# Side-chain swaps in a minibinder against a MarR family regulator

The target was a MarR family DNA-binding transcriptional regulator from Actinomycetes.

Target sequence: MAARPADALPARPRTPSLLYAVKQVELAVRAHLDELLRVSGTTVLQYTALTVLARRDGLTTAELARNSFVTPQAMGELVTALERRGLIERRPDPGNRRRLLISLTGAGAELLAGLDEPVRGLEERMVSAFTADERAAFADHLNRARAALAAEPAR

Starting binder, 77 residues: GKEEVIKEIMEAIKKLEKLYDYFAERGMYDEARAVYRVIYRLMMAALALDPEKYGELAEEYPKKLNEVYREWKESKQ

In silico complex, binder last:
């Protein structure tokens, strides 16, 4: 067994990988978002679904689930809860009446608007140590990383 | 305490509902919608202070706000 070529490989990094760093930031954001959403009676998953609908109106439950990073089963429960609260509504698809499309209601939009300032404050906290140029670069790099990994567009 | 603050919020909502009625009865739907958005946000503030006591309002006020939005959209026809 001649493993000498493997001995010439570069030393492994001692710092956490970028994949791990991204996960740490996501977990921290989720924890803070959970806290600020608690008083509105809205979970992070519900909030996420509402923000997806604010950007892309008229989604099926399956489409909303994919864009909110939850299973279709879990999304079904979220949709029922959100509909009971009057924050979303379901309508038949004009092009396929066997499908129901989910849309954000005026009340759902107003709930999101009321959370704008707290959520913006969290975002500013997250990038508080960055200069304006660093913030722009951060956003660009995140978008380019997402695009490089896209097997299915998030939007 | 918080009960007194909530009482003030609910009294403000009651007064604003009369203002909403004034505008809605006169077909002033831009103004009516604007007033009801304030009512909705005050309801959210009351809910934030005591979610257990005011949780039922979290279902009623979104439904009314949605009616207000529908009337406003129809007035643009």
């Amino acid at each position: 067994m001649a493993a000498r070529p493997a001995d010439a490989l570069p030393a492994r990094p001692r710092t956490p990988s970028l994949l791990y760093a991204v996960k740490q930031v996501e977990l921290a954001v989720r924890a803070h978002l959970d806290e600020l959403l608690r008083v509105s009676g809205t979970t992070v998953l519900q909030y996420t679904a509402l923000t997806v609908l604010a950007r892309r109106d008229g989604l099926t439950t399956a489409e909303l689930a994919r864009n909110s990073f939850v299973t279709p089963q879990a999304m079904g429960e979220l949709v029922t809860a959100l509909e009971r609260r009057g924050l979303i509504e379901r309508r038949p698809d004009p092009g396929n009446r066997r499908r129901l499309l989910i849309s954000l209601t005026g009340a759902g939009a107003e709930l999101l608007a009321g959370l704008d300032e707290p959520v913006r404050g969290l975002e500013e906290r997250m990038v508080s140590a960055f200069t304006a140029d660093e913030r722009a670069a951060f956003a660009d790099h995140l978008n380019r990383a997402r695009a490089a990994l896209a097997a299915e567009p998030a939007r | 305490g918080k009960e007194e603050v909530i009482k003030e919020i609910m009294e403000a909502i009651k007064k604003l509902e009369k203002l909403y009625d004034y505008f809605a009865e006169r077909g002033m739907y831009d103004e009516a919608r604007a007033v009801y958005r304030v009512i909705y946000r005050l309801m959210m503030a009351a809910l934030a202070l005591d979610p257990e006591k005011y949780g039922e309002l979290a279902e009623e006020y979104p439904k009314k706000l949605n009616e207000v939005y529908r009337e406003w959209k129809e007035s643009k026809q």

Every structure and binding outcome here was a prediction drawn from a modeled interface, and none was measured.

## Variant 1: Asn66Val

Should the binder carry Asn66Val, the prediction ran, its affinity would fall below that of the parent (the best design so far, here the starting binder). Asn66, on binder helix 3, had hydrogen-bonded to the target backbone at Gly86, Gly106 and Ala107, and had both hydrogen-bonded to and leaned on target Thr105. The variant could not be placed reliably on the target, probably because the valine side chain cannot form hydrogen bonds.

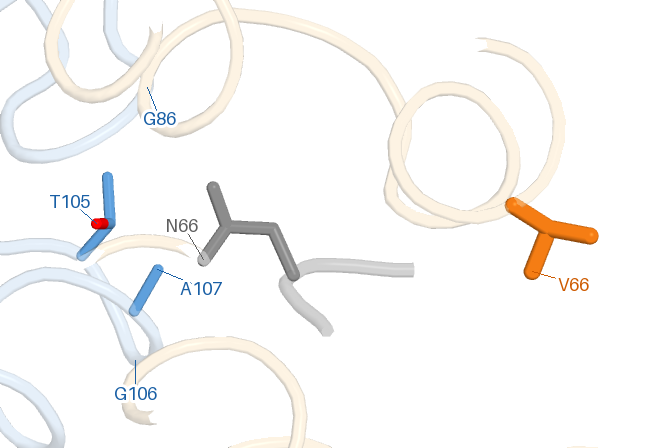
Asn66Val laid onto the parent's pose, with the old side chain gray, the new one orange, and target Gly86, Thr105, Gly106 and Ala107 blue. Each close-up shows one of several predicted models, with close polar atoms joined by dashes; only those that persist from model to model count as bonds in the text.

## Variant 2: Arg37Glu

As a variant of the parent, Arg37Glu was predicted to be a weaker binder. Arg37, on binder helix 2, had rested against target Glu110 and formed a salt bridge with it. With glutamate, no dependable binding mode emerged. The swap likely turned attraction into repulsion between negative charges.

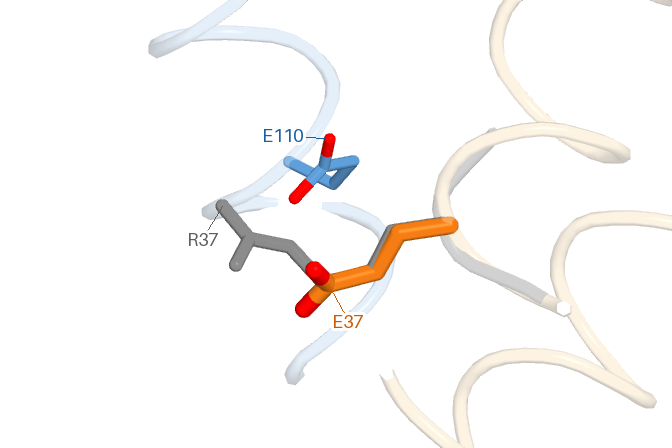
Arg37Glu laid onto the parent's pose, with target Glu110.

## Variant 3: Asn66Ser

The predicted affinity annotation for Asn66Ser was a decline from the parent. Serine kept binder position 66 polar, yet the modeled complex became uncertain. Its short hydroxyl side chain presumably could not span the target backbone from Gly86 to Gly106 and Ala107 as the asparagine amide had.

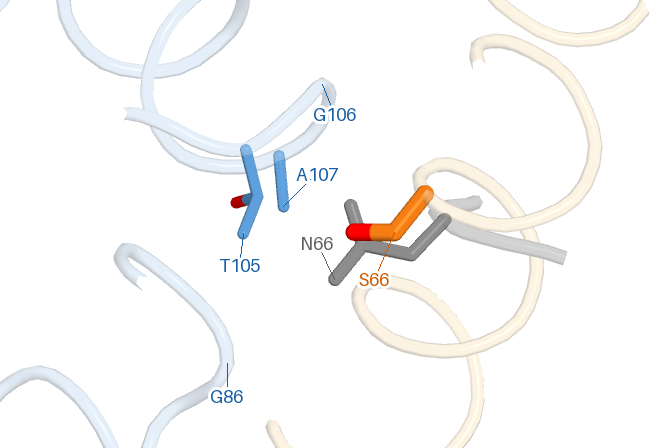
Asn66Ser with target Gly86, Thr105, Gly106 and Ala107.

## Variant 4: Leu47Asn

Leu47Asn vs. the parent: stronger, as modeled. Leu47, on binder helix 2, had only grazed target Ser40, and asparagine made no lasting contact, but the binder shifted on the target. Binder Tyr69 now met target Ala109, while binder Arg70 and Lys73 formed salt bridges with target Glu89 and Asp57, respectively. Packing was lost between binder Arg37 and target Glu110, and between binder Leu65 and target Ala107.

The benefit appeared indirect, arising through helix 3, although the contacts did not explain the shift itself. This variant became the parent.

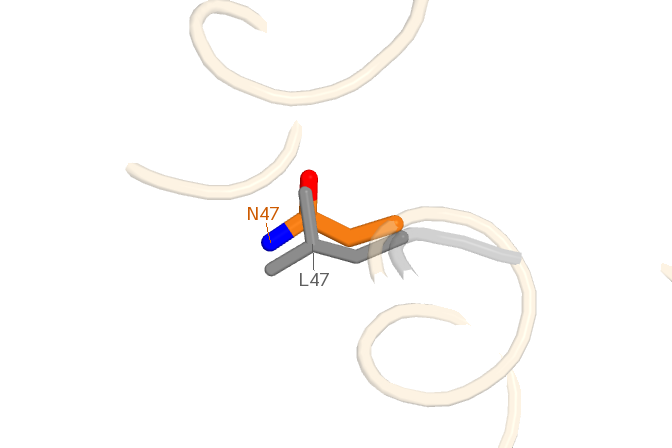
Leu47Asn with the old binder laid onto the new pose and no target residue near enough to draw.

## Variant 5: Leu65Ala

Should the binder carry Leu65Ala, its affinity was expected to fall sharply. Leu65, on binder helix 3, had lain against target Gly106 and Glu110, and the alanine variant found no convincing placement. Glycine leaves room that a partner's side chain can fill, and a methyl group was probably too small to do so.

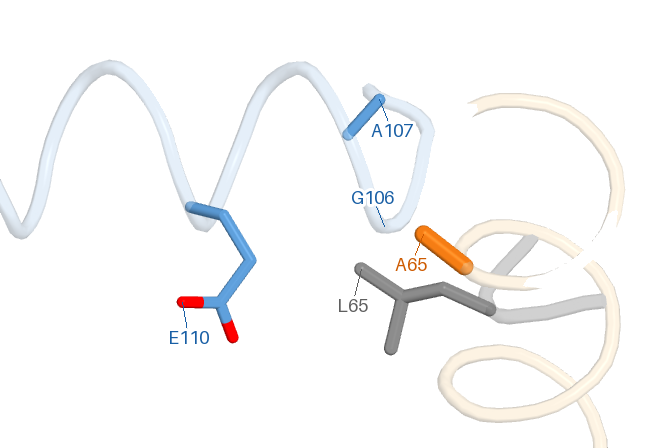
Leu65Ala with target Gly106, Ala107 and Glu110.

## Variant 6: Pro62Met

As a variant of the parent, Pro62Met was computed to be a much stronger binder. Pro62, on binder helix 3, had scarcely reached target Ala107. Methionine settled against both Gly86 and Ala107 of the target, and binder Arg37 regained its packing against target Glu110.

A long, flexible, nonpolar side chain seemed well suited to covering these small residues. Removing a proline may also have steadied the helix. The swap was carried forward alongside Leu47Asn.

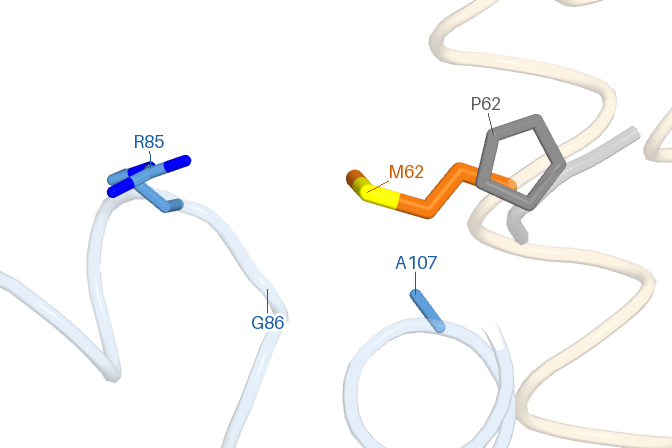
Pro62Met with target Arg85, Gly86 and Ala107.

## Variant 7: Arg37Trp

The computed affinity annotation for Arg37Trp was a steep decline from the parent. Binder Arg37 had supplied packing and a salt bridge at target Glu110, whereas tryptophan left the binder without a trustworthy pose. A rigid, neutral ring was apparently a poor substitute for a slender cation beside this acidic residue.

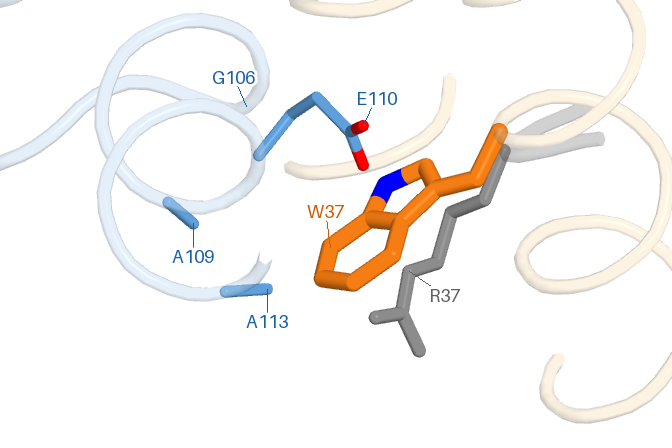
Arg37Trp with target Gly106, Ala109, Glu110 and Ala113.

## Variant 8: Arg70Glu

Arg70Glu vs. the parent: far weaker, by prediction. Arg70, on binder helix 3, had formed a salt bridge with target Glu89, and the swap put a negative charge next to that carboxylate. Hydrogen bonds to the target backbone also disappeared, from binder Asn66 to Gly86 and from binder Lys73 to Leu104. Repulsion may thus have loosened the neighboring interface as well.

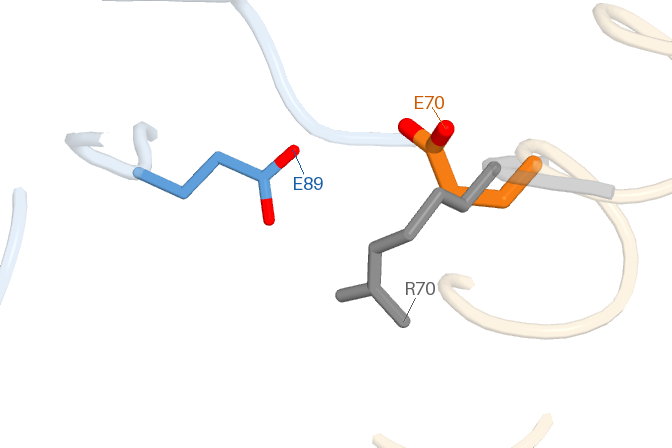
Arg70Glu with target Glu89.

## Variant 9: Arg70Asn

Were the binder to carry Arg70Asn, its modeled affinity would fall. Asparagine merely brushed target Glu89 and Arg91. The salt bridge was gone, as was the hydrogen bond from binder Lys73 to the backbone of target Leu104. The decline was milder than with glutamate, consistent with losing an attraction without adding a repulsion.

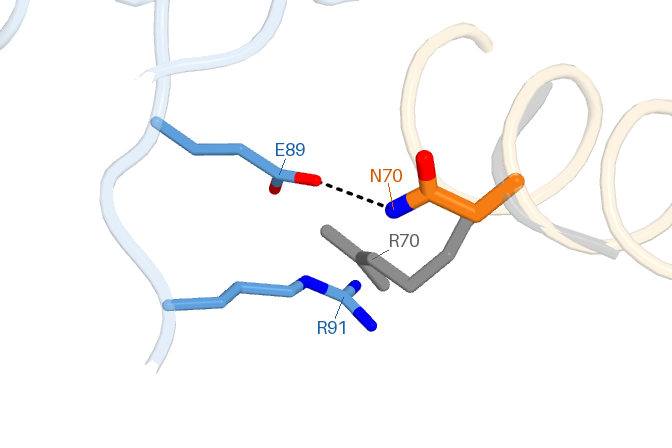
Arg70Asn with target Glu89 and Arg91.

## Variant 10: Asn66Lys

As a variant of the parent, Asn66Lys was predicted to bind far more weakly. Binder Asn66 had sat against target Thr105 while bonding to the backbone of target Gly86, Gly106 and Ala107. Lysine yielded no credible complex. It can donate hydrogen bonds, but its length and charge probably did not fit a site that suited a compact, neutral amide.

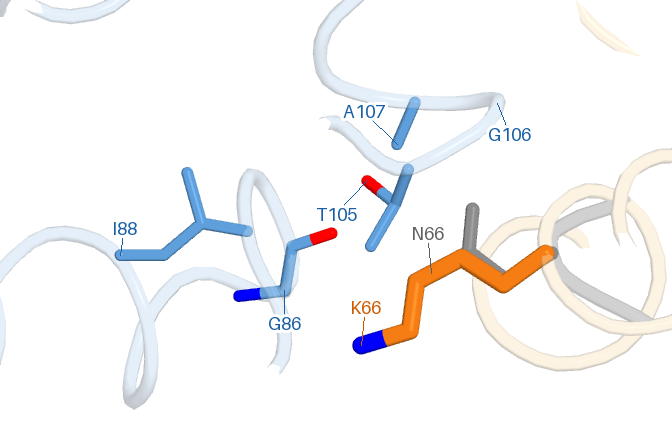
Asn66Lys laid onto the parent's pose, with target Gly86, Ile88, Thr105, Gly106 and Ala107.

## Variant 11: Tyr69Asp

The modeled affinity annotation for Tyr69Asp was a decline from the parent. Tyr69, on binder helix 3, had covered target Thr105, Gly106 and Ala109, of which aspartate reached only Gly106. New packing between binder Arg41 and target Glu110 did not make up the difference. This patch seemed to favor a broad ring over a short, charged side chain.

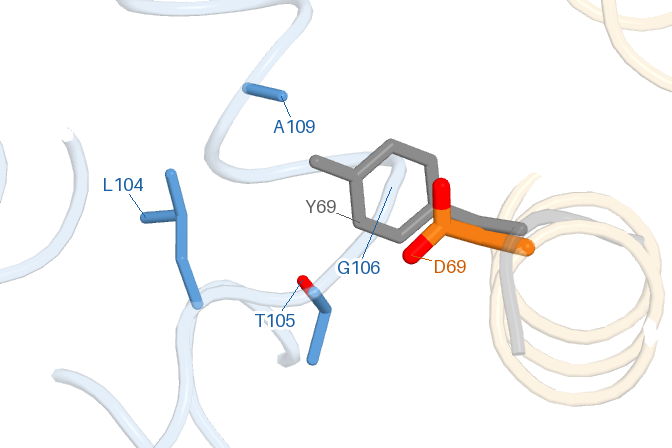
Tyr69Asp with target Leu104, Thr105, Gly106 and Ala109.

## Variant 12: Lys73Asn

Lys73Asn vs. the parent: weaker, as computed. Lys73, on binder helix 3, had formed a salt bridge with target Asp57 and a hydrogen bond with the backbone of target Leu104. Asparagine held no persistent contact, likely lacking both the reach and the charge. Binder Leu65 and Arg70 picked up packing against target Ala107 and Glu89, respectively, while binder Tyr69 let go of target Ala109.

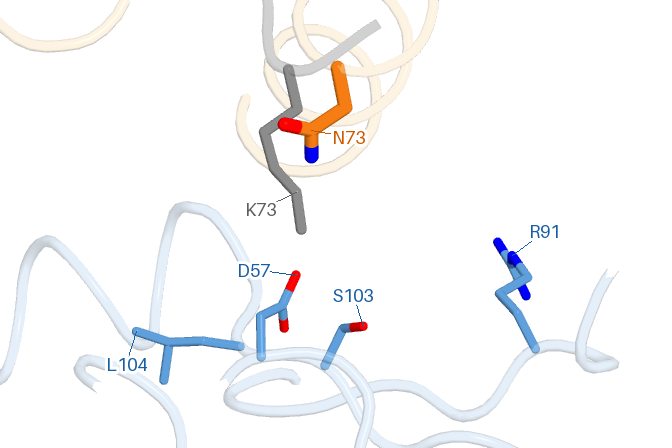
Lys73Asn with target Asp57, Arg91, Ser103 and Leu104.

## Variant 13: Met62Tyr

Should the binder carry Met62Tyr, its affinity was predicted to drop steeply. Binder Met62 had fitted against target Gly86 and Ala107, but with tyrosine the binder's position was left unresolved. Taken with the proline result, this suggested that the site rewarded a pliable side chain with reach and could not accommodate a wide, stiff ring.

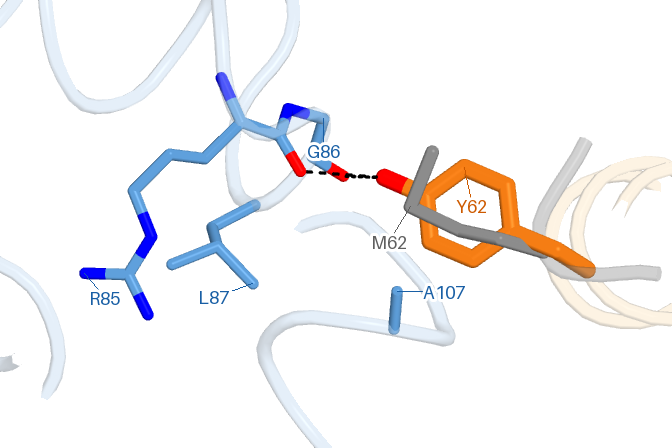
Met62Tyr with target Arg85, Gly86, Leu87 and Ala107.

## Variant 14: Arg37Lys

As a variant of the parent, Arg37Lys was modeled as about an equally effective binder. Lysine still lay against target Glu110, though without arginine's salt bridge, and binder Leu65 gained contact with target Ala107. The bridge itself therefore looked dispensable as long as a flexible, positive side chain remained, although the added packing may have offset its loss. The parent kept Arg37.

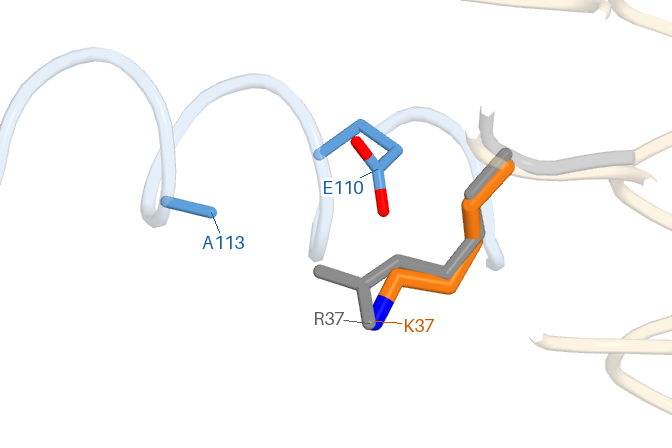
Arg37Lys with target Glu110 and Ala113.

## Variant 15: Leu65Phe

The predicted affinity annotation for Leu65Phe was an improvement over the parent. In this parent, binder Leu65 had packed against target Gly106, and phenylalanine extended that contact to target Glu110. On binder helix 2, Tyr40 gained packing against target Ala107, and Arg41 against target Glu110. The flat ring plausibly filled the space over the glycine more completely. The swap joined Leu47Asn and Pro62Met in the parent.

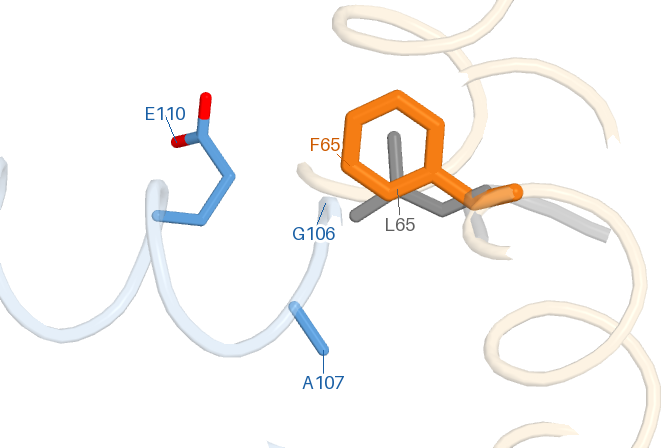
Leu65Phe with target Gly106, Ala107 and Glu110.

## Variant 16: Asn66Leu

Asn66Leu vs. the parent: much weaker, by prediction. No reliable bound arrangement was found. Leucine is close to asparagine in size and shape, but cannot reproduce its hydrogen bonds to the target backbone at Gly86, Gly106 and Ala107. Together with valine, serine and lysine, it pointed to a need for both the amide's chemistry and its length.

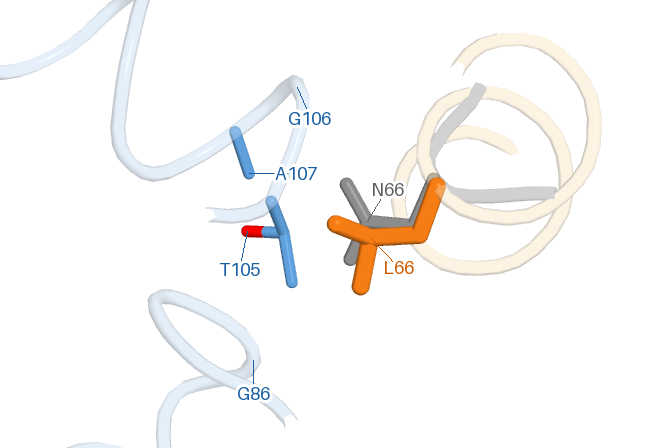
Asn66Leu laid onto the parent's pose, with target Gly86, Thr105, Gly106 and Ala107.

## Variant 17: Phe65Met

Were the binder to carry Phe65Met, its computed affinity would fall. Methionine stayed against target Gly106 but gave up target Glu110, and binder Lys73 lost its hydrogen bond to the backbone of target Leu104. Like leucine, methionine offered a nonpolar surface, but apparently less coverage than the aromatic ring.

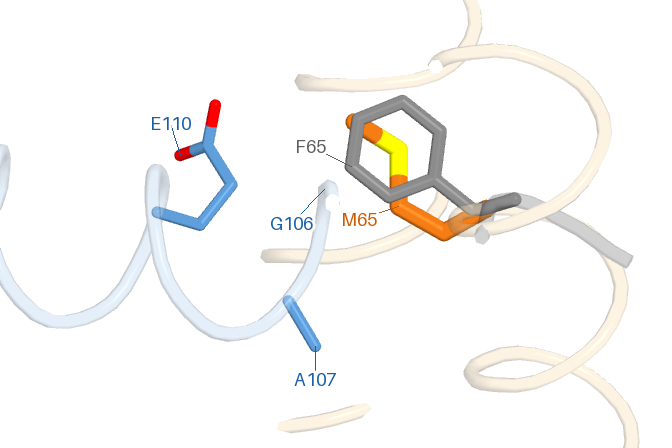
Phe65Met with target Gly106, Ala107 and Glu110.

## Variant 18: Arg70Met

As a variant of the parent, Arg70Met was expected to be a weaker binder. Binder Arg70 had formed a salt bridge with target Glu89 while lying against the similarly charged target Arg91. Methionine packed against both, and binder Glu74 gained a salt bridge with target Arg91. Pairing with Glu89 seemed to be worth more than these gains and the relief of like-charge crowding combined.

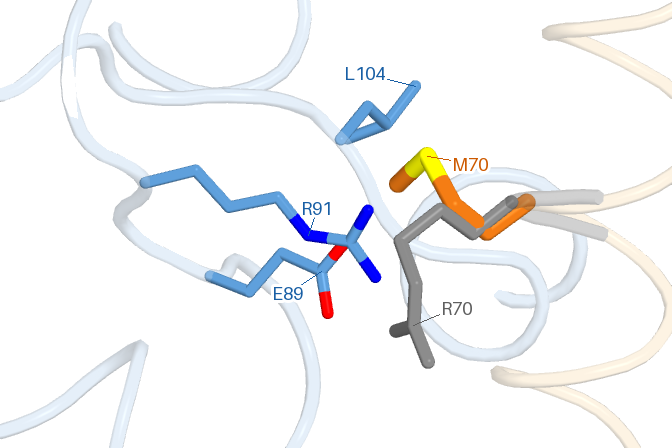
Arg70Met with target Glu89, Arg91 and Leu104.

## Variant 19: Phe65Ala

The computed affinity annotation for Phe65Ala was a large decline from the parent. Where binder Phe65 had spanned target Gly106 and Glu110, alanine kept no consistent contact, and binder Lys73 again lost its bond to the backbone of target Leu104. As with Leu65Ala, the likely cause was a gap left in the middle of the interface.

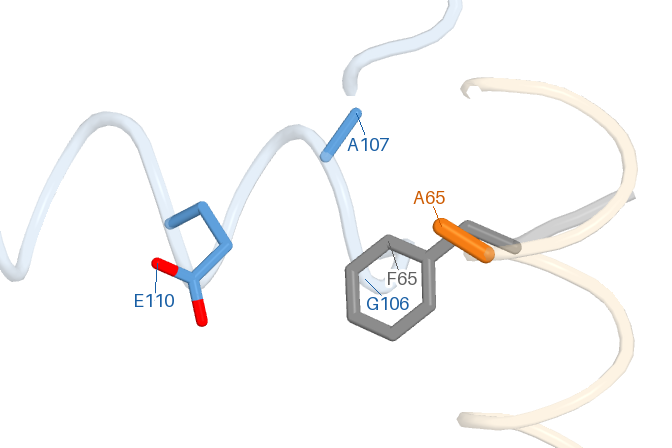
Phe65Ala with target Gly106, Ala107 and Glu110.

## Final design: Leu47Asn, Pro62Met and Leu65Phe

The best design overall was variant 15, which carried these three swaps. It was predicted to bind far more strongly than the starting binder, and its interface was modeled with confidence.

Final sequence: GKEEVIKEIMEAIKKLEKLYDYFAERGMYDEARAVYRVIYRLMMAANALDPEKYGELAEEYMKKFNEVYREWKESKQ

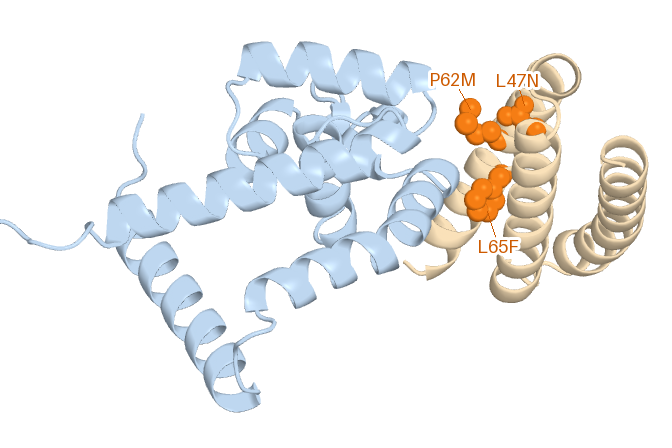
The whole final complex, with the target pale blue, the binder pale orange, and the side chains changed by Leu47Asn, Pro62Met and Leu65Phe as orange spheres.

## What the predictions favored against this target

Binder helix 3 carried most of the interface, much of it against target Gly86 and the stretch from Thr105 to Glu110. The predictions favored asparagine at binder position 66, hydrogen-bonded to the target backbone, and accepted none of the replacements tried. Around it they favored large side chains over the target's small ones: flexible methionine at 62 against Arg85, Gly86 and Ala107, phenylalanine at 65 across Gly106 and Glu110, and tyrosine at 69 over Thr105, Gly106 and Ala109.

Long, positive side chains were preferred opposite the target's acidic residues, with binder Arg70 facing Glu89, binder Lys73 facing Asp57, and arginine or lysine at binder position 37 facing Glu110. Binder Tyr40 and Arg41 also lay against target Glu110 but were never varied. Asparagine was favored over leucine at binder position 47, apparently through its effect on the pose.

The swaps to avoid in the binder, by these predictions, were those that replaced Asn66, shrank the side chain at 65, put tyrosine or proline at 62 or tryptophan at 37, removed the positive charge at 70 or 73, or placed an acidic residue at 37, 69 or 70.